Client: Which surface of the target, RNA polymerase sigma-70 factor from Flavobacteriaceae, does this nanobody cover?

Consultant: A mostly helical patch of aromatic, polar and charged side chains. The structures, and every gain, loss or tie, are computed estimates rather than measurements.

Client: Here is the target: MDTSDAHLLLLSQQDNGLAFRQLYDRHWKRLYLFSLKLLKDETEAKDVVQEVFFTLWSKRKELQIKDTKAYLFATTKYRCLESLRRKRLDTTFLDKAHAFFGENNVEKEIYFKETQNTLAKRIELLPSKTRQIFKMSRYDELTNKEIAYQLNISTKTVEYHITQSIKQLRGAVLVS

And the starting nanobody: EVQLVESGGGLVQAGGSLRLSCVASGITGGLLFMAWYRQPPGNERDWVATIFTTLTKYADSVKGRFTVSRDNAKNTLYLQMNSLEPEDTATYYCWDEFNKIWGQGTLVTVSS

Computed backbone of the complex, before any changes:
Amino acid sequence: MDTSDAHLLLLSQQDNGLAFRQLYDRHWKRLYLFSLKLLKDETEAKDVVQEVFFTLWSKRKELQIKDTKAYLFATTKYRCLESLRRKRLDTTFLDKAHAFFGENNVEKEIYFKETQNTLAKRIELLPSKTRQIFKMSRYDELTNKEIAYQLNISTKTVEYHITQSIKQLRGAVLVS
Amino acid sequence: EVQLVESGGGLVQAGGSLRLSCVASGITGGLLFMAWYRQPPGNERDWVATIFTTLTKYADSVKGRFTVSRDNAKNTLYLQMNSLEPEDTATYYCWDEFNKIWGQGTLVTVSS
Repeated sequence: MDTSDAHLLLLSQQDNGLAFRQLYDRHWKRLYLFSLKLLKDETEAKDVVQEVFFTLWSKRKELQIKDTKAYLFATTKYRCLESLRRKRLDTTFLDKAHAFFGENNVEKEIYFKETQNTLAKRIELLPSKTRQIFKMSRYDELTNKEIAYQLNISTKTVEYHITQSIKQLRGAVLVS
Repeated sequence: EVQLVESGGGLVQAGGSLRLSCVASGITGGLLFMAWYRQPPGNERDWVATIFTTLTKYADSVKGRFTVSRDNAKNTLYLQMNSLEPEDTATYYCWDEFNKIWGQGTLVTVSS
């Protein structure tokens, strides 16, 4: 019987490294493939996934995680979007973003919270149909075909809205 | 029972190089999450470098001069130290994050 993600995380919070290893082994491939699809770069995709788990271990006693899979996926998405944004950023934005990564766990947690809140607000600013489709893809983990079926639209229309959501999220970060 | 044994320390002139080794036995979980720390004489133990799978991180004071690596076939963690400076003088310790085990340390002395 496989130990649940919630139990592995609880054991990890009690400094059980083997439980954390099991959590990593269970999830890393899916997160990697997702990251590879977005970044189209194997090295960057590996780095994102490894940073996600490194942060989870480092902050394991501070984070209140109700859904481990959702947390890992959301955090992975965020880091992928940040990586794409960095490739297009001017120096001024990079300086502001680099202030985020002080060595102090408190600073890392504050930035993570602010970025989560900012991303949530920017998602709510998406056009209504684009926002609906983005949420169905992200929160309900529906495929483009499933979304197309449920909304009675083409898969090409679903792909358009997903592409527009990524573009708008990327553009909003560049303006900030 | 996990044991970590460091070696490769010694006396070296400033500008020189050393490669430290940390041989592990009885490891559960492998060498996936390992670190190097150092303790200068009369000071607290300072973080030097971390390796998590292929992700490496370094203290600012050693970036570009030190490289952490791992050989899973030999159960050995390495620290390649280049361009050594007198302030690098310390006892260097290997740390296994998952098993919470320290090695016994290897002394590095960098003379001017």

Consultant: Numbering runs sequentially along each chain, not by an antibody scheme. Mutations are always in the binder, and each variant is compared with the template, the best design so far.

Client: What about Thr53 to Leu with Leu55 to Arg, both in CDR2?

Consultant: Thr53 touches target Tyr24 and hydrogen-bonds to Gln50. Leu55 lies against target Gln50, Glu51 and Phe54, its backbone bonding to Gln50. Predicted affinity falls, and no reliable pose emerges. Either mutation could be responsible.

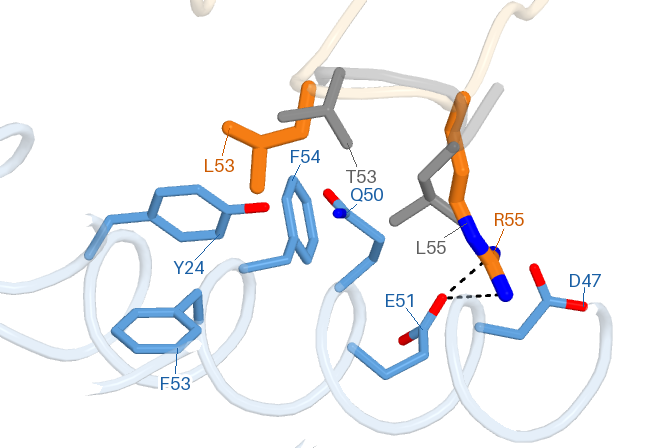
Thr53 to Leu and Leu55 to Arg near target Tyr24, Gln50 and Phe54, with old side chains gray, new ones orange and target residues blue. Throughout, dashed lines are the polar contacts of just the one model drawn; only those that persist from model to model count as bonds in the text.

Client: Phe52 to Pro with Lys57 to Arg?

Consultant: In CDR2, Phe52 nestles among target Phe20, Tyr24, Gln50 and Phe53, while Lys57 forms a salt bridge with target Glu51 and touches Phe54. Predicted affinity falls sharply, leaving the pose uncertain. Arginine keeps the charge, so I suspect the lost ring.

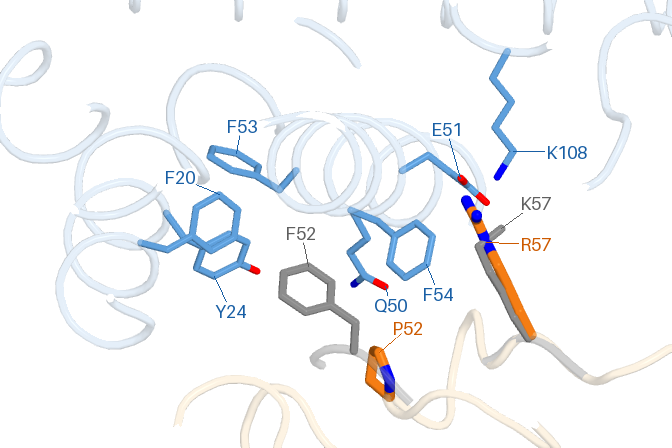
Phe52 to Pro and Lys57 to Arg, overlaid on the template's pose, near target Phe20, Tyr24 and Glu51.

Client: Thr53 to Glu?

Consultant: Threonine contacts target Tyr24 and Gln50, bonding to the latter. Predicted affinity rises, making this the template. Glu53 rests against both and hydrogen-bonds to Tyr24 instead, perhaps because its longer side chain reaches the tyrosine hydroxyl.

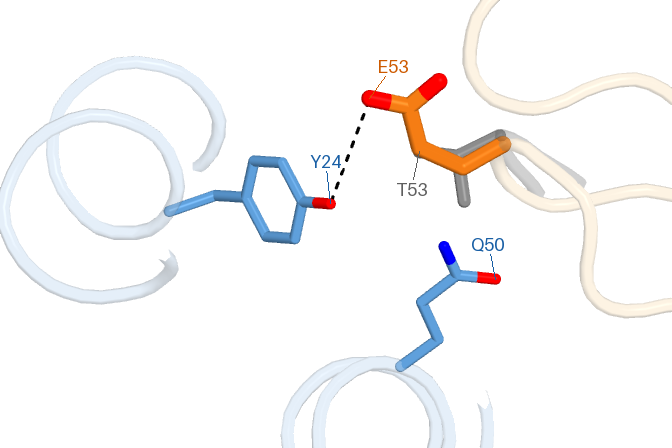
Thr53 to Glu beside target Tyr24 and Gln50.

Client: Phe33 to Asn with Thr54 to Ser?

Consultant: Phe33, in CDR1, meets target Phe54 and Trp57; Thr54, in CDR2, bonds to target Gln50 through backbone and side chain. The variant is superior by the score, and both mutations carry forward. Ser54 keeps those bonds, Asn33 only grazes the rings, and binder Thr50 now touches target Phe54. These contacts don't clearly explain the gain.

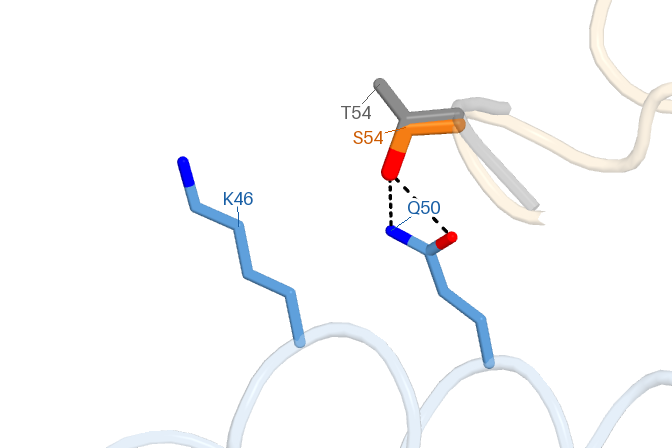
Thr54 to Ser near target Lys46 and Gln50.

Client: Phe98 to Leu?

Consultant: This CDR3 ring covers target Gly17, Phe20 and Trp57. Predicted affinity is essentially unchanged, so the template stays. Leucine reaches the same residues, suggesting that an aliphatic side chain suffices.

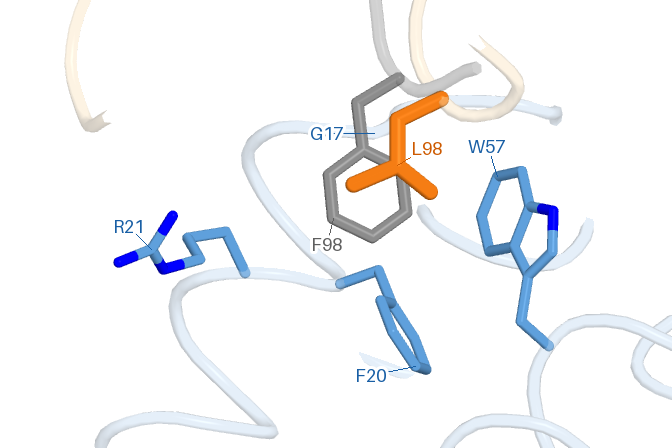
Phe98 to Leu beside target Gly17, Phe20 and Trp57.

Client: Leu55 to Arg alone?

Consultant: Here Leu55 contacts target Gln50 and Glu51. The variant is far inferior by the score, with no dependable pose. Despite the nearby glutamate, a long, charged side chain seems a poor fit.

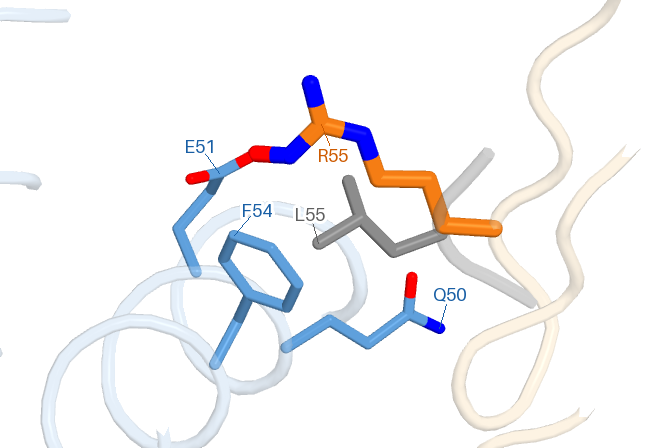
Leu55 to Arg near target Gln50, Glu51 and Phe54.

Client: Asn33 to Phe with Phe98 to Leu?

Consultant: Asn33 skims target Phe54 and Trp57, and Phe98 covers Gly17, Phe20 and Trp57. Predicted affinity rises, and this becomes the template. Phe33 regains both rings, Leu98 keeps its position's partners, and binder Glu53 bonds to target Tyr24 again, though binder Thr50 leaves Phe54. Since Leu98 alone was neutral, the restored aromatic packing probably drives the gain.

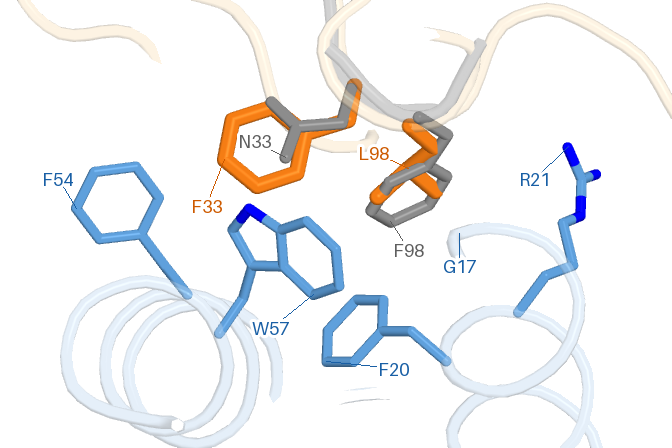
Asn33 to Phe and Phe98 to Leu near target Phe20, Phe54 and Trp57.

Client: Phe52 to Ser with Ser54 to Leu?

Consultant: Phe52 now touches target Phe20, Tyr24, Gln50, Phe53 and Phe54, and Ser54 bonds to Gln50. Predicted affinity falls steeply, with no trustworthy pose. Losing either the ring or the hydroxyl could explain it.

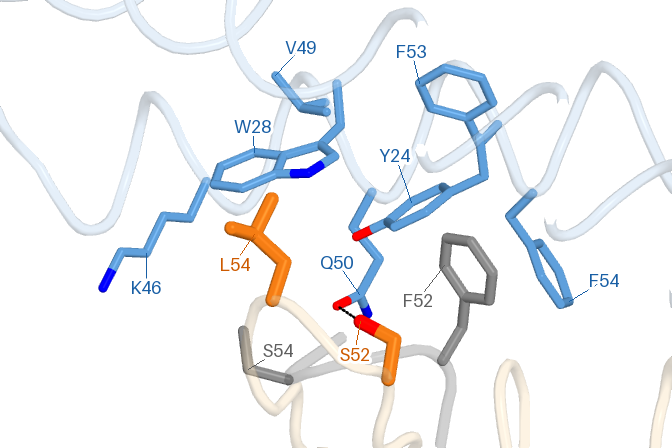
Phe52 to Ser and Ser54 to Leu near target Tyr24, Gln50 and Phe53.

Client: Phe52 to Gln with Lys57 to Trp?

Consultant: Phe52 sits in the target's aromatic cluster, and Lys57 pairs with target Glu51. By the score this is much inferior, and its placement is unresolved. Glutamine is presumably too polar for the cluster, and tryptophan cannot make the salt bridge.

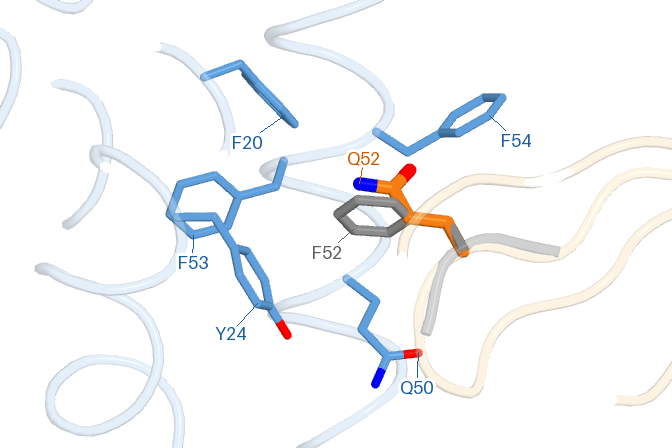
Phe52 to Gln, overlaid on the template's pose, among target Phe20, Tyr24 and Phe53.

Client: Gly30 to Ser with Leu55 to Gly?

Consultant: The backbone of Gly30, in CDR1, bonds to target Arg21; Leu55 covers target Gln50, Glu51 and Phe54. Predicted affinity falls a long way, without a credible pose. Glycine removes leucine's packing, and serine may restrict CDR1's shape.

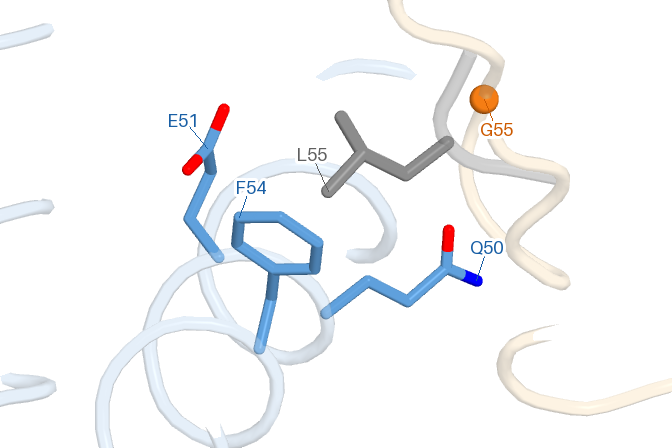
Leu55 to Gly, overlaid on the template's pose, near target Gln50, Glu51 and Phe54.

Client: Leu55 to Thr with Leu98 to Lys?

Consultant: Leu55 lies against target Gln50, Glu51 and Phe54, and Leu98 against Gly17, Phe20 and Trp57. The result is far inferior by the score, and the pose is doubtful. Both mutations put polar groups against aromatic surface, which is probably costly.

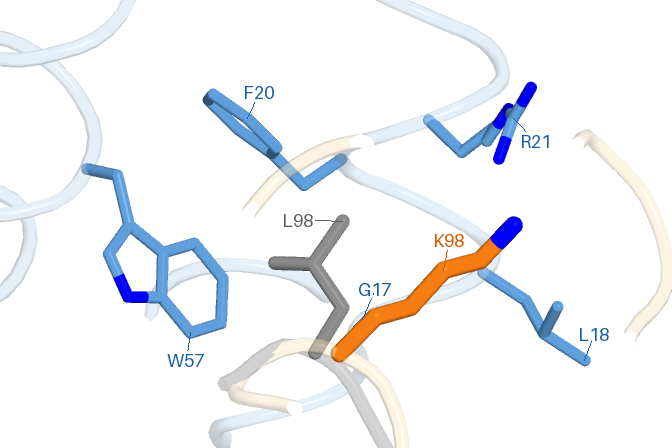
Leu98 to Lys, overlaid on the template's pose, near target Gly17, Phe20 and Trp57.

Client: Gly29 to Tyr with Glu97 to Asp?

Consultant: Gly29, in CDR1, bonds through its backbone to target Arg21. Glu97, in CDR3, both bonds to and leans on target Trp57. Predicted affinity falls. Tyr29 keeps the backbone bond and adds contact with target Leu18 and Arg21, but the shorter Asp97 retains only its hydrogen bond, and binder Leu55 leaves target Phe54. The lost packing may outweigh the new.

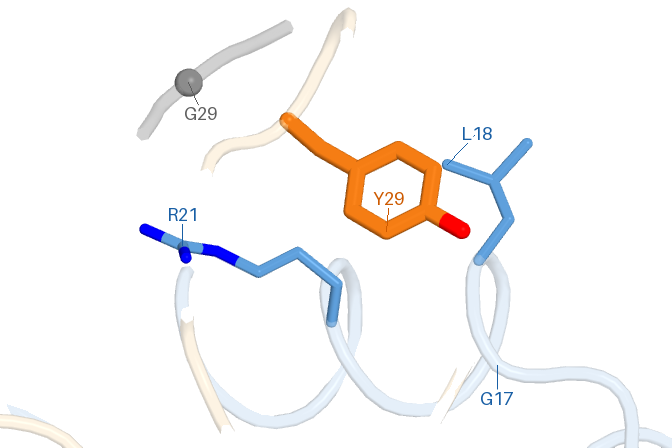
Gly29 to Tyr near target Leu18 and Arg21.

Client: Leu32 to Ile with Glu53 to Pro?

Consultant: Leu32, in CDR1, touches target Arg21 and Tyr24, and Glu53 bonds to that tyrosine. There is a large fall in predicted affinity, and no convincing pose. Proline cannot make that bond and may distort CDR2, though isoleucine could contribute.

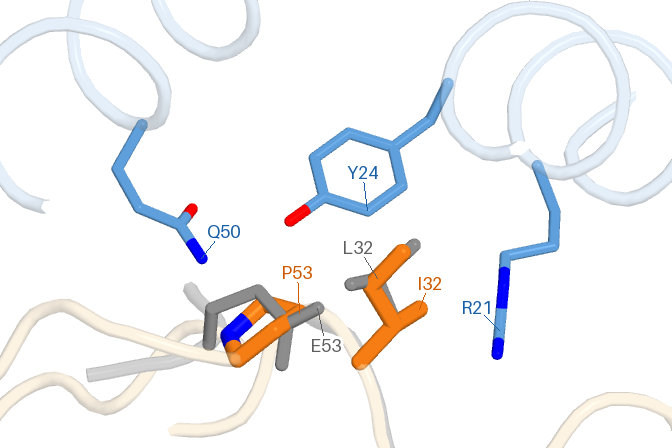
Leu32 to Ile and Glu53 to Pro near target Arg21, Tyr24 and Gln50.

Client: Phe52 to Leu with Ser54 to Glu?

Consultant: Phe52 fills the aromatic cluster, and Ser54 bonds to target Gln50. Predicted affinity falls heavily. Leu52 reaches only target Tyr24 and Gln50, while Glu54 loses the Gln50 bonds and just brushes Tyr24 and Trp28. Binder Glu53 also loses its Tyr24 bond, so CDR2 appears to be seated differently.

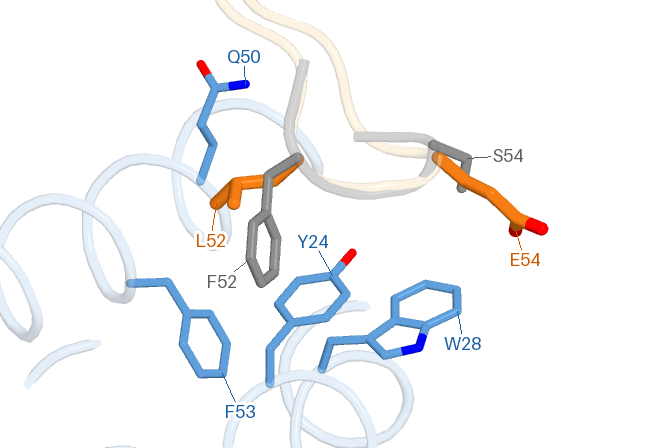
Phe52 to Leu and Ser54 to Glu, with the template overlaid on the new pose, near target Tyr24, Trp28 and Gln50.

Client: Leu32 to Phe with Glu97 to Gln?

Consultant: Leu32 rests on target Arg21 and Tyr24, and Glu97 bonds to target Trp57. This variant is inferior by the score. Phe32 adds contact with target Phe20, and binder Lys100 no longer sits near the like-charged target Arg60. However, Gln97 touches Trp57 without bonding, which may be the greater cost.

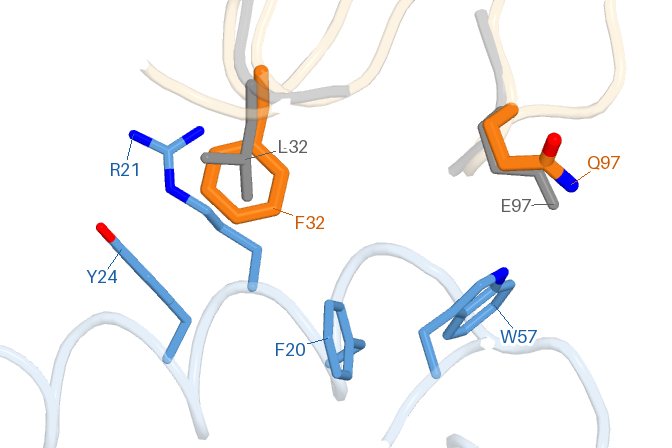
Leu32 to Phe and Glu97 to Gln near target Phe20, Tyr24 and Trp57.

Client: Leu55 to Phe?

Consultant: Leucine contacts target Gln50, Glu51 and Phe54. Predicted affinity falls. Phenylalanine keeps these contacts and the backbone bond, but binder Lys57 loses its salt bridge to target Glu51, possibly because the ring crowds it.

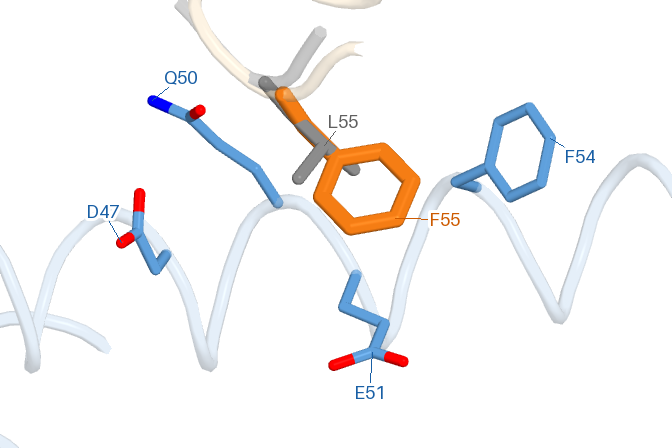
Leu55 to Phe beside target Gln50, Glu51 and Phe54.

Client: Phe33 to Tyr with Phe52 to Ser?

Consultant: Phe33 meets target Phe54 and Trp57, and Phe52 occupies the neighboring cluster. The pair is greatly inferior by the score, with no settled pose. Every variant replacing Phe52 fares badly, which points to the serine, although none changes that position alone.

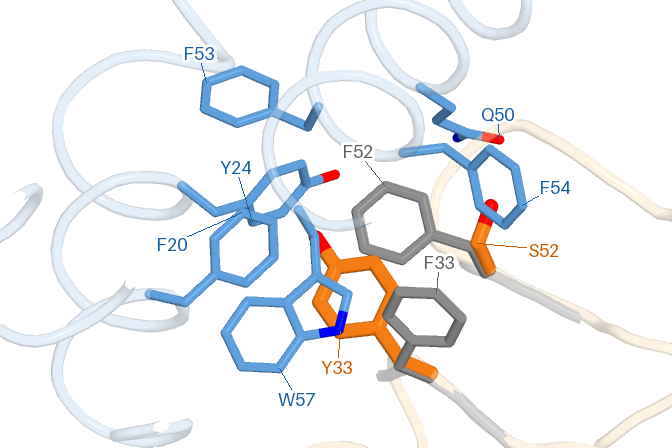
Phe33 to Tyr and Phe52 to Ser, overlaid on the template's pose, near target Tyr24, Phe54 and Trp57.

Client: Which design is best overall?

Consultant: The one carrying Thr53 to Glu, Thr54 to Ser and Phe98 to Leu, with Phe33 restored. Its predicted affinity is far above the start's, and its interface is modelled confidently: EVQLVESGGGLVQAGGSLRLSCVASGITGGLLFMAWYRQPPGNERDWVATIFESLTKYADSVKGRFTVSRDNAKNTLYLQMNSLEPEDTATYYCWDELNKIWGQGTLVTVSS

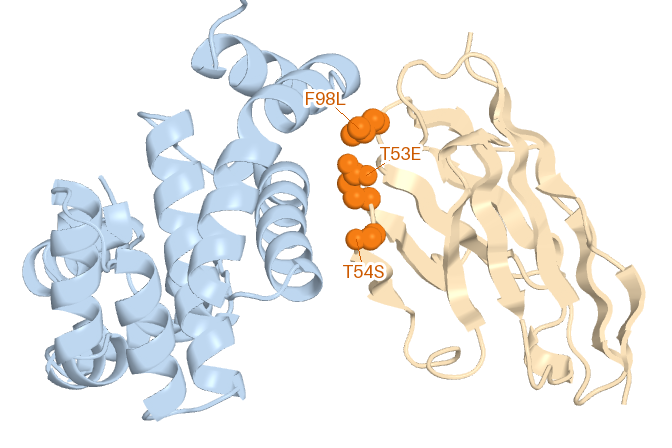
The final complex, with the target pale blue, the binder pale orange and side chains differing from the start as orange spheres.

Client: So what does this target want from a binder?

Consultant: The predictions favor hydrophobic cover for its aromatic residues: binder Phe52 in the cluster around target Phe20, Tyr24 and Phe53, Phe33 against Phe54 and Trp57, and leucine or phenylalanine at binder position 98. At binder position 55, leucine beats both arginine and phenylalanine.

Around that core, they favor polar partners: Glu53 for target Tyr24, a small hydroxyl side chain at position 54 for Gln50, Lys57 for Glu51 and Glu97 for Trp57, with the CDR1 glycines bonding to target Arg21.

They argue against shrinking binder Phe52, placing positive charge at 55 or 98, putting proline at 52 or 53, or trading polar bonds for extra bulk. Most of those warnings rest on paired mutations, so the blame on any single residue is tentative.